# Fitting a minibinder to a bacterial DUF6922 protein

A tryptophan stands out on the surface of this target, a bacterial DUF6922 domain-containing protein, where it meets both a helix and a loop of a 74-residue minibinder. Every structure and outcome described here is a computed prediction, and none rests on a binding measurement.

Target sequence: MTRLISQAVNSSMELPDYVTVLFWDYDVSALVWERHRDLIIQRVLASGTWEAVRWLRGRLGDDALRSWLLQHEGRGLSRRQLRFWQLILDLPAQQVAAWLAQPARQIWEGRVQP

Starting binder: SEEEKEIERIGENIFNKIERLIEENKNDKDKLKAVLELIEEIGDIFGIPLPEEKIEELAEKVKKRIKELEEANQ

This is the structural model for those sequences.
Amino acid sequence: MTRLISQAVNSSMELPDYVTVLFWDYDVSALVWERHRDLIIQRVLASGTWEAVRWLRGRLGDDALRSWLLQHEGRGLSRRQLRFWQLILDLPAQQVAAWLAQPARQIWEGRVQP
Amino acid sequence: SEEEKEIERIGENIFNKIERLIEENKNDKDKLKAVLELIEEIGDIFGIPLPEEKIEELAEKVKKRIKELEEANQ
């Protein structure tokens, strides 16, 4: 009984291995798409392989992914990643340039590089 | 394979979009400078190869056009 109930919950929540590997710092058995959507999107876009990115694009669609990036102002992505997504998702060029020029981003980037 | 074909298509689409940006902005020096920044910042990502020879070709094309516009204003 308990095992079957647990399996049903886990099955509705299964994330691919190429996604869960990105969360070595979390209990992946507690990772739930419906509750952790922003975390999962952020980690896949910042650290995922093409397999993970393709899965994400398939699950959300490019329109939703574009809206998510605009809402989150490209935070957590490198300059190269933002330029890639600018071209793939047709992000507004002036918007991406504004994100890349933000003083907070420049301070952040300086702190990460030794 | 199908993944290799997808990766090639993505690379081709990236270059086609850059070519379109260059043409759309060919008479706007400030926008061409923004396109040049894009070209200089794009590179291999997610295992999608972007041949450096073609990136360099596009960058030189934009630099030449910017110089032409600057000289026409003088």

That tryptophan is target W50. Nearby, the target offers a hydrophobic patch around F84 and L87, and a cluster of arginines, R79, R80 and R83. Binder helix 1 runs from W50 toward L87, helix 2 faces the arginines, and the following loop covers F84 and returns to W50. Each trial makes one or two swaps in the baseline, the best design so far. Swaps always name binder residues.

## The loop and helix 2, facing F84 and the arginines

Trial 1 makes I45S in the loop, where the isoleucine rests against target Q81 and F84. The variant is superior by the score and becomes the baseline. Serine keeps only the F84 contact, binder F46 now reaches target L45, and the backbone of binder D44 loses a hydrogen bond to target R80. A smaller side chain may let the loop settle more comfortably.

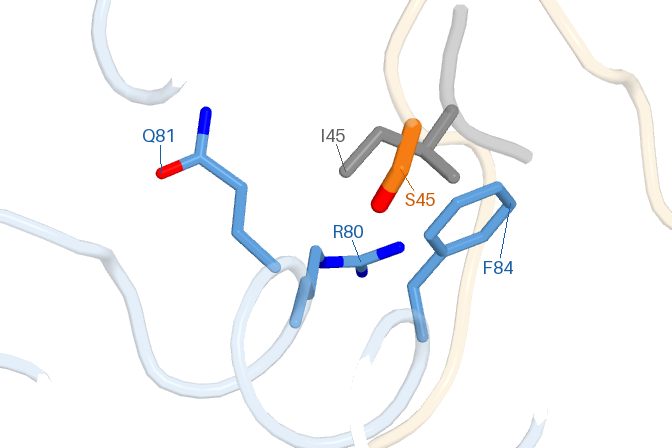
I45S beside target R80, Q81 and F84, with the old side chain in gray, the new one in orange and target residues in blue. These views use one predicted model apiece and draw its polar contacts as dashes; some don't hold up in repeat predictions, and the text doesn't count them.

Trial 2 tries E41H/S45K. On helix 2, E41 forms salt bridges with target R79 and R83, while S45 touches F84. The pair is predicted to be very damaging, and no reliable binding arrangement emerges. Removing an acid and adding a lysine near several arginines is probably unfavorable, though the two effects cannot be separated.

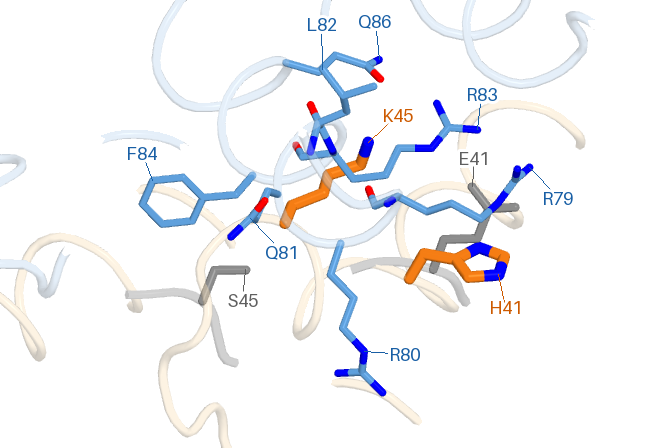
E41H/S45K laid onto the baseline's pose, near target R79, R80, R83 and F84.

Trial 3 introduces L38D on helix 2, replacing a leucine that lies against target R83 and L87. This variant is predicted to bind far more weakly. Aspartate forms a salt bridge with R83, but the leucine's packing disappears, as does that of binder K17 on L87 and binder I42 on R83. An extra charge pair apparently cannot replace nonpolar coverage here.

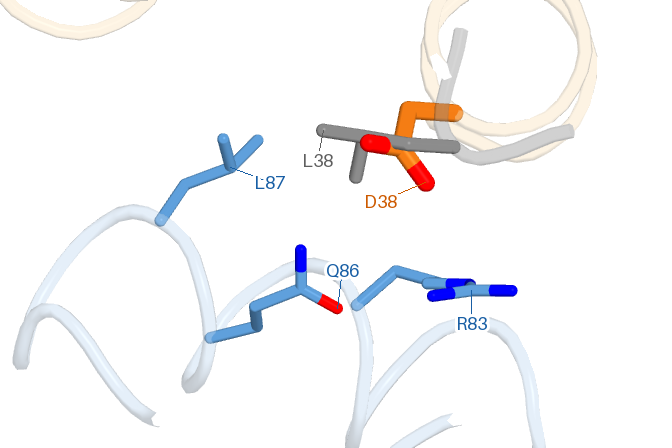
L38D with target R83, Q86 and L87.

Trial 4 combines E41L/I48V, changing the acid paired with target R79 and R83 and a loop isoleucine touching target W50 and F84. The result is far inferior by the score. The binder cannot be placed with confidence, so the lost salt bridges are only a plausible cause.

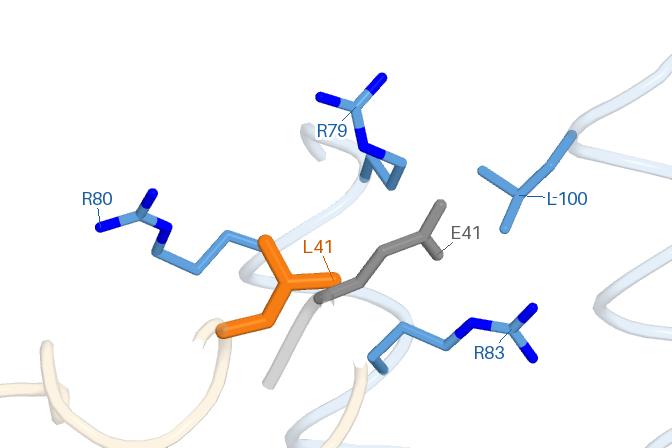
E41L with target R79, R80, R83 and L100.

Trial 5 makes L21E/L38R. Binder L21 only grazes target L87, whereas L38 sits against both R83 and L87. These swaps are expected to hurt badly, and the modelled complex is uncertain. Both put charge beside a hydrophobic patch, and the new arginine may also repel R83.

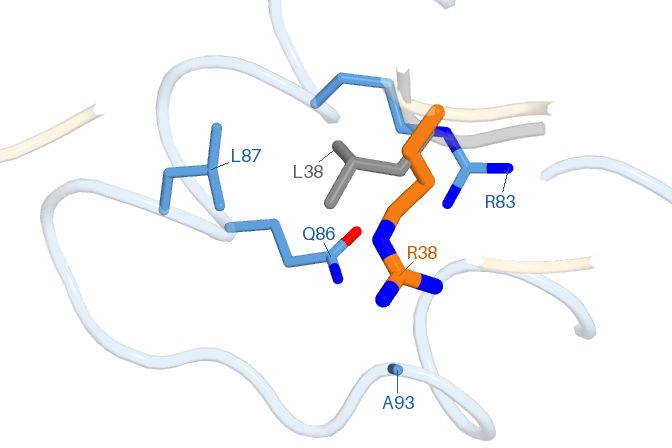
L38R with target R83, Q86, L87 and A93.

## Around W50 and across to helix 2

Trial 6 tests E3L/I48V. On helix 1, E3 lies near the like-charged target E51, while I48 contacts W50 and F84. The pair is predicted to be advantageous, and both swaps join I45S in the baseline. L3 packs against E51, V48 keeps both aromatic partners, and binder E6 gains packing with target W50 and R54. Relief of charge repulsion is a reasonable explanation, although neither swap is tested alone. Since valine is acceptable here, suspicion in trial 4 falls mainly on E41L.

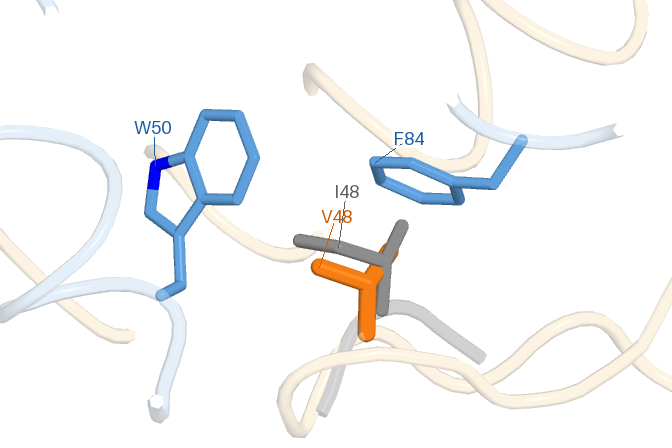
I48V with target W50 and F84.

Trial 7 applies L3A/E41P to the leucine touching target E51 and the glutamate bridging R79 and R83. The variant is far inferior by the score, with no dependable placement on the target. Proline removes the charge and may distort helix 2, while alanine offers less packing surface.

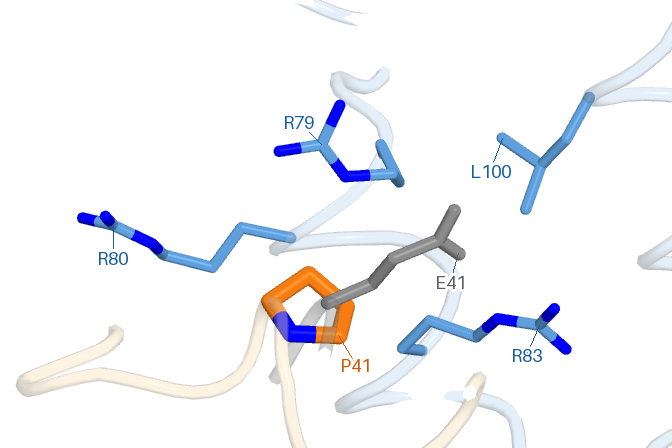
E41P with target R79, R80, R83 and L100.

Trial 8 makes the single swap V48L, at the loop position touching target W50 and F84. It is predicted to be strongly damaging. Leucine retains both partners, but contacts shift elsewhere. Binder K17 loses its hydrogen bond to the target L87 backbone and its salt bridge with D90, binder I14 gains L87, and binder F46 trades Q81 for G48 and T49. Leucine branches farther from the backbone than valine or isoleucine, and that shape may nudge the whole binder out of position.

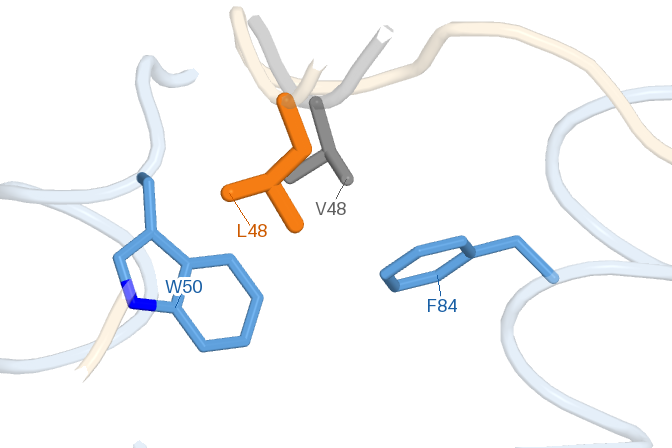
V48L with target W50 and F84.

Trial 9 brings I7L/G43E. On helix 1, I7 leans on target W50, and loop residue G43 scarcely reaches target R80. The combination is expected to hurt. L7 still meets W50, and E43 gains a salt bridge with R80. Among other shifts, however, W50 loses its packing with binder E6 and its backbone hydrogen bond with binder F46. Those losses may outweigh the added charge pair.

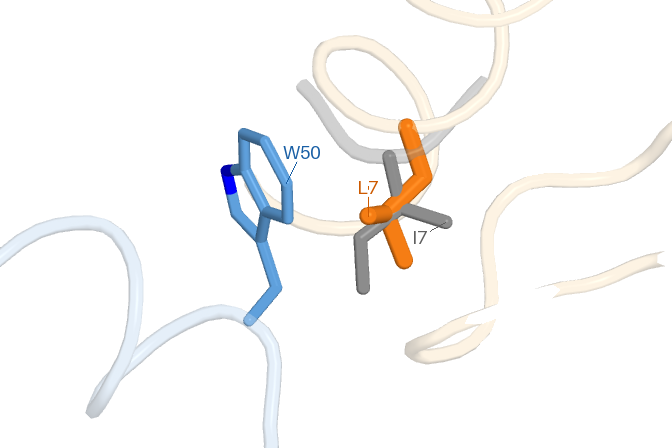
I7L with target W50.

Trial 10 places E2P at the start of helix 1, where the glutamate only brushes target R54. The swap is predicted to be tolerated, with essentially no change, and the baseline stays as it is. Proline makes no lasting target contact, and a helix's first turn usually accommodates it.

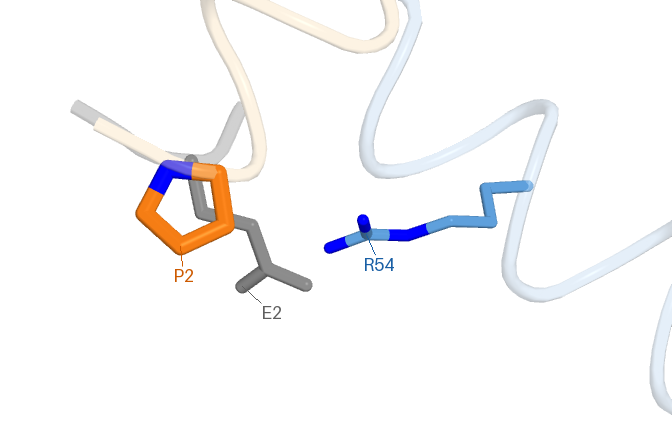
E2P with target R54.

## The pocket by W85 and the neighboring patch

Trial 11 makes I10T/F46N. Binder I10 touches target W50, while F46 nestles among target L45, W50, V53, Q81, F84 and W85. The variant is predicted to bind more tightly and becomes the baseline. T10 stays against W50. N46 keeps the backbone hydrogen bond to W50, packs with W50, V53 and W85, and adds hydrogen bonds to W85 and the backbone of target V44, L45 and G48. The pocket looks greasy but contains polar groups that a small amide can plausibly satisfy. Still, the gain belongs to the pair of swaps.

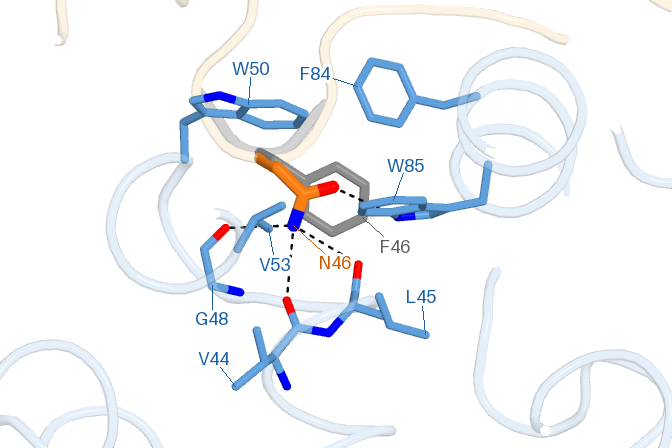
F46N among target V44, L45, G48, W50, V53, F84 and W85.

Trial 12 tries N46Q, lengthening by one carbon the amide that bonds to target W85 and the pocket's backbone. The swap is expected to hurt severely, and no trustworthy pose results. Glutamine may hold its polar tip in an unsuitable place. Size alone is an unlikely explanation, because the larger phenylalanine also fits.

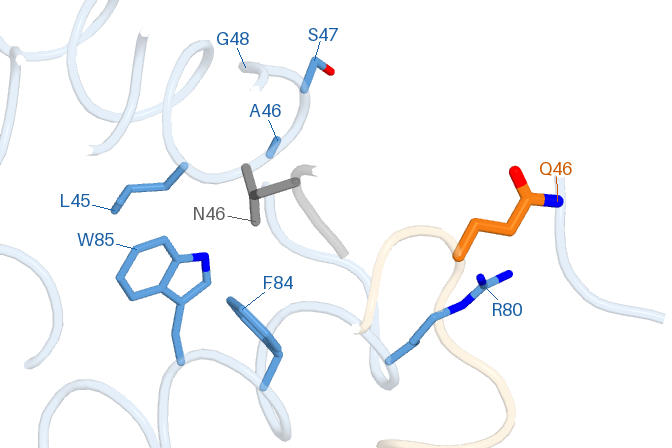
N46Q laid onto the baseline's pose, near target L45, G48, F84 and W85.

Trial 13 pairs I14T/E41L. On helix 1, I14 covers target F84, L87 and I88, while E41 bridges R79 and R83. This design is far inferior by the score, and its position on the target is unresolved. It probably gives up both hydrophobic packing and charge pairing.

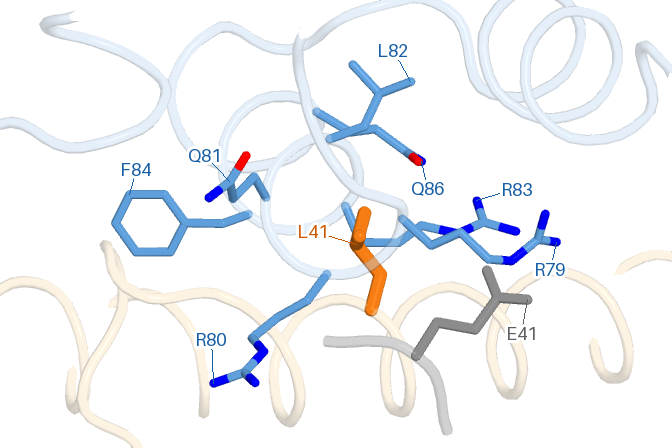
E41L laid onto the baseline's pose, near target R79, R80 and R83.

Trial 14 tests L3G/I42Y. Binder L3 now contacts target W50, E51 and R54, and I42, at the start of the loop, lies against R83 and F84. The pair is predicted to be highly damaging and yields no convincing complex. Glycine removes a packing side chain, and tyrosine may be too bulky for its slot.

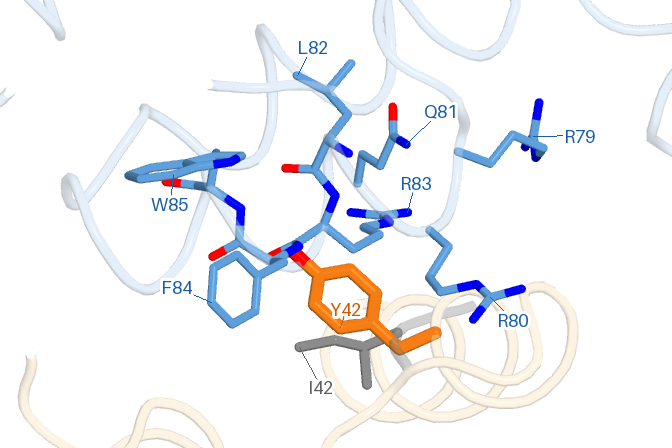
I42Y laid onto the baseline's pose, near target R80, R83 and F84.

Trial 15 makes E6P/L38I. Binder E6 hydrogen-bonds to target W50 and forms a salt bridge with R54, while L38 touches R83 and L87. The variant is predicted to bind more weakly. P6 retains only packing with R54, I38 keeps the leucine's partners and adds target Q86, and binder D44 loses the backbone hydrogen bond to target R80 that it makes in this baseline. The losses at position 6 seem the likelier cause, though neither swap is isolated.

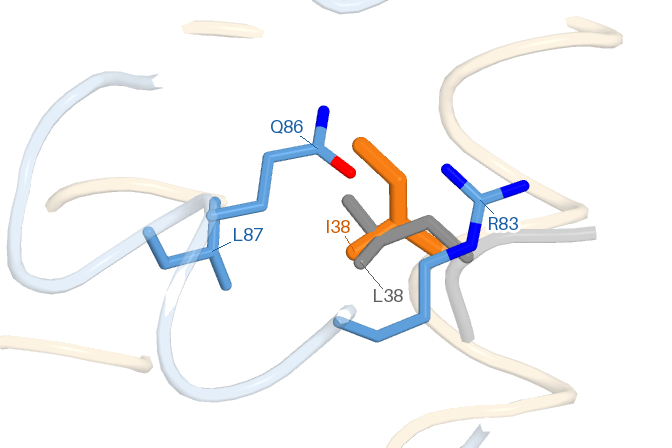
L38I with target R83, Q86 and L87.

Trial 16 introduces S45T/N46A, changing the serine on target F84 and the asparagine bonded into the pocket. The pair is predicted to be tolerated, about level with the baseline, and is not carried forward. T45 touches target Q81, F84 and W85, while A46 keeps only its packing and backbone hydrogen bond with W50. Either threonine compensates, or the asparagine's hydrogen bonds matter less than they appear to.

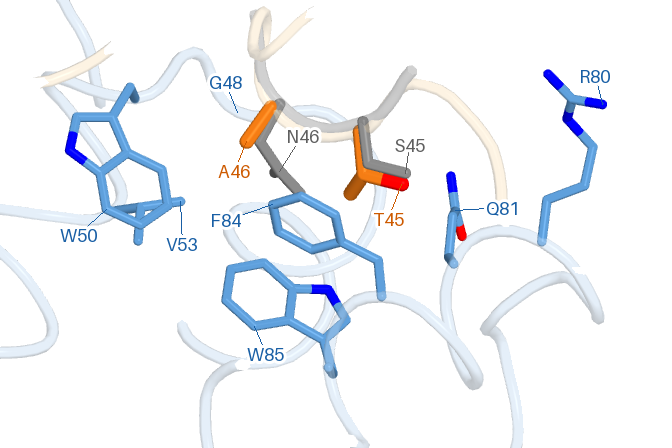
S45T/N46A with target G48, W50, Q81, F84 and W85.

Trial 17 makes I42F alone, replacing the isoleucine against target R83 and F84. It is predicted to bind much more weakly. The ring keeps F84 and reaches L87 but leaves R83. Together with the tyrosine variant, this suggests that the position suits a compact aliphatic side chain better than an aromatic one.

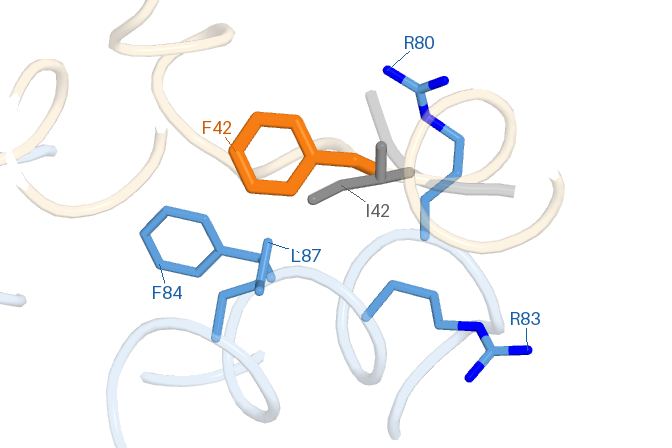
I42F with target R80, R83, F84 and L87.

## The whole interface

The best design is the baseline from trial 11. It carries E3L/I10T/I45S/F46N/I48V, is far superior to the start by the score, and has a confidently predicted interface.

Final binder: SELEKEIERTGENIFNKIERLIEENKNDKDKLKAVLELIEEIGDSNGVPLPEEKIEELAEKVKKRIKELEEANQ

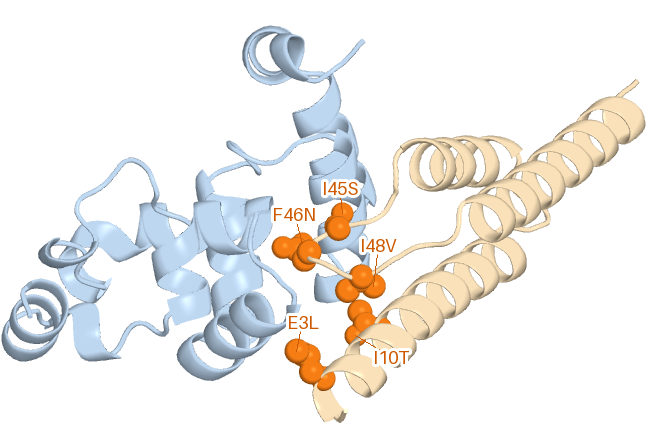
The final complex, with the target in pale blue, the binder in pale orange and the side chains that differ from the start as orange spheres.

Around target W50, the predictions favor close packing from binder positions 3, 7, 10 and 48. Leucine at 3 avoids placing an acid beside target E51, and glutamate at 6 links W50 and R54. Position 48 suits valine or isoleucine, but not leucine.

Over target F84 and L87, they favor aliphatic binder residues I14, L38 and I42, with K17 reaching target D90 at the edge. Target R79 and R83 appear to want glutamate at binder position 41: every variant lacking it fares much worse, although each carries a second swap. In the loop, the favored choices are a small hydroxyl side chain at 45 and asparagine at 46, with alanine comparable when threonine is next to it.

The predictions argue against charge at 38, aromatic rings at 42 and glutamine at 46, and against adding a salt bridge at the expense of existing packing.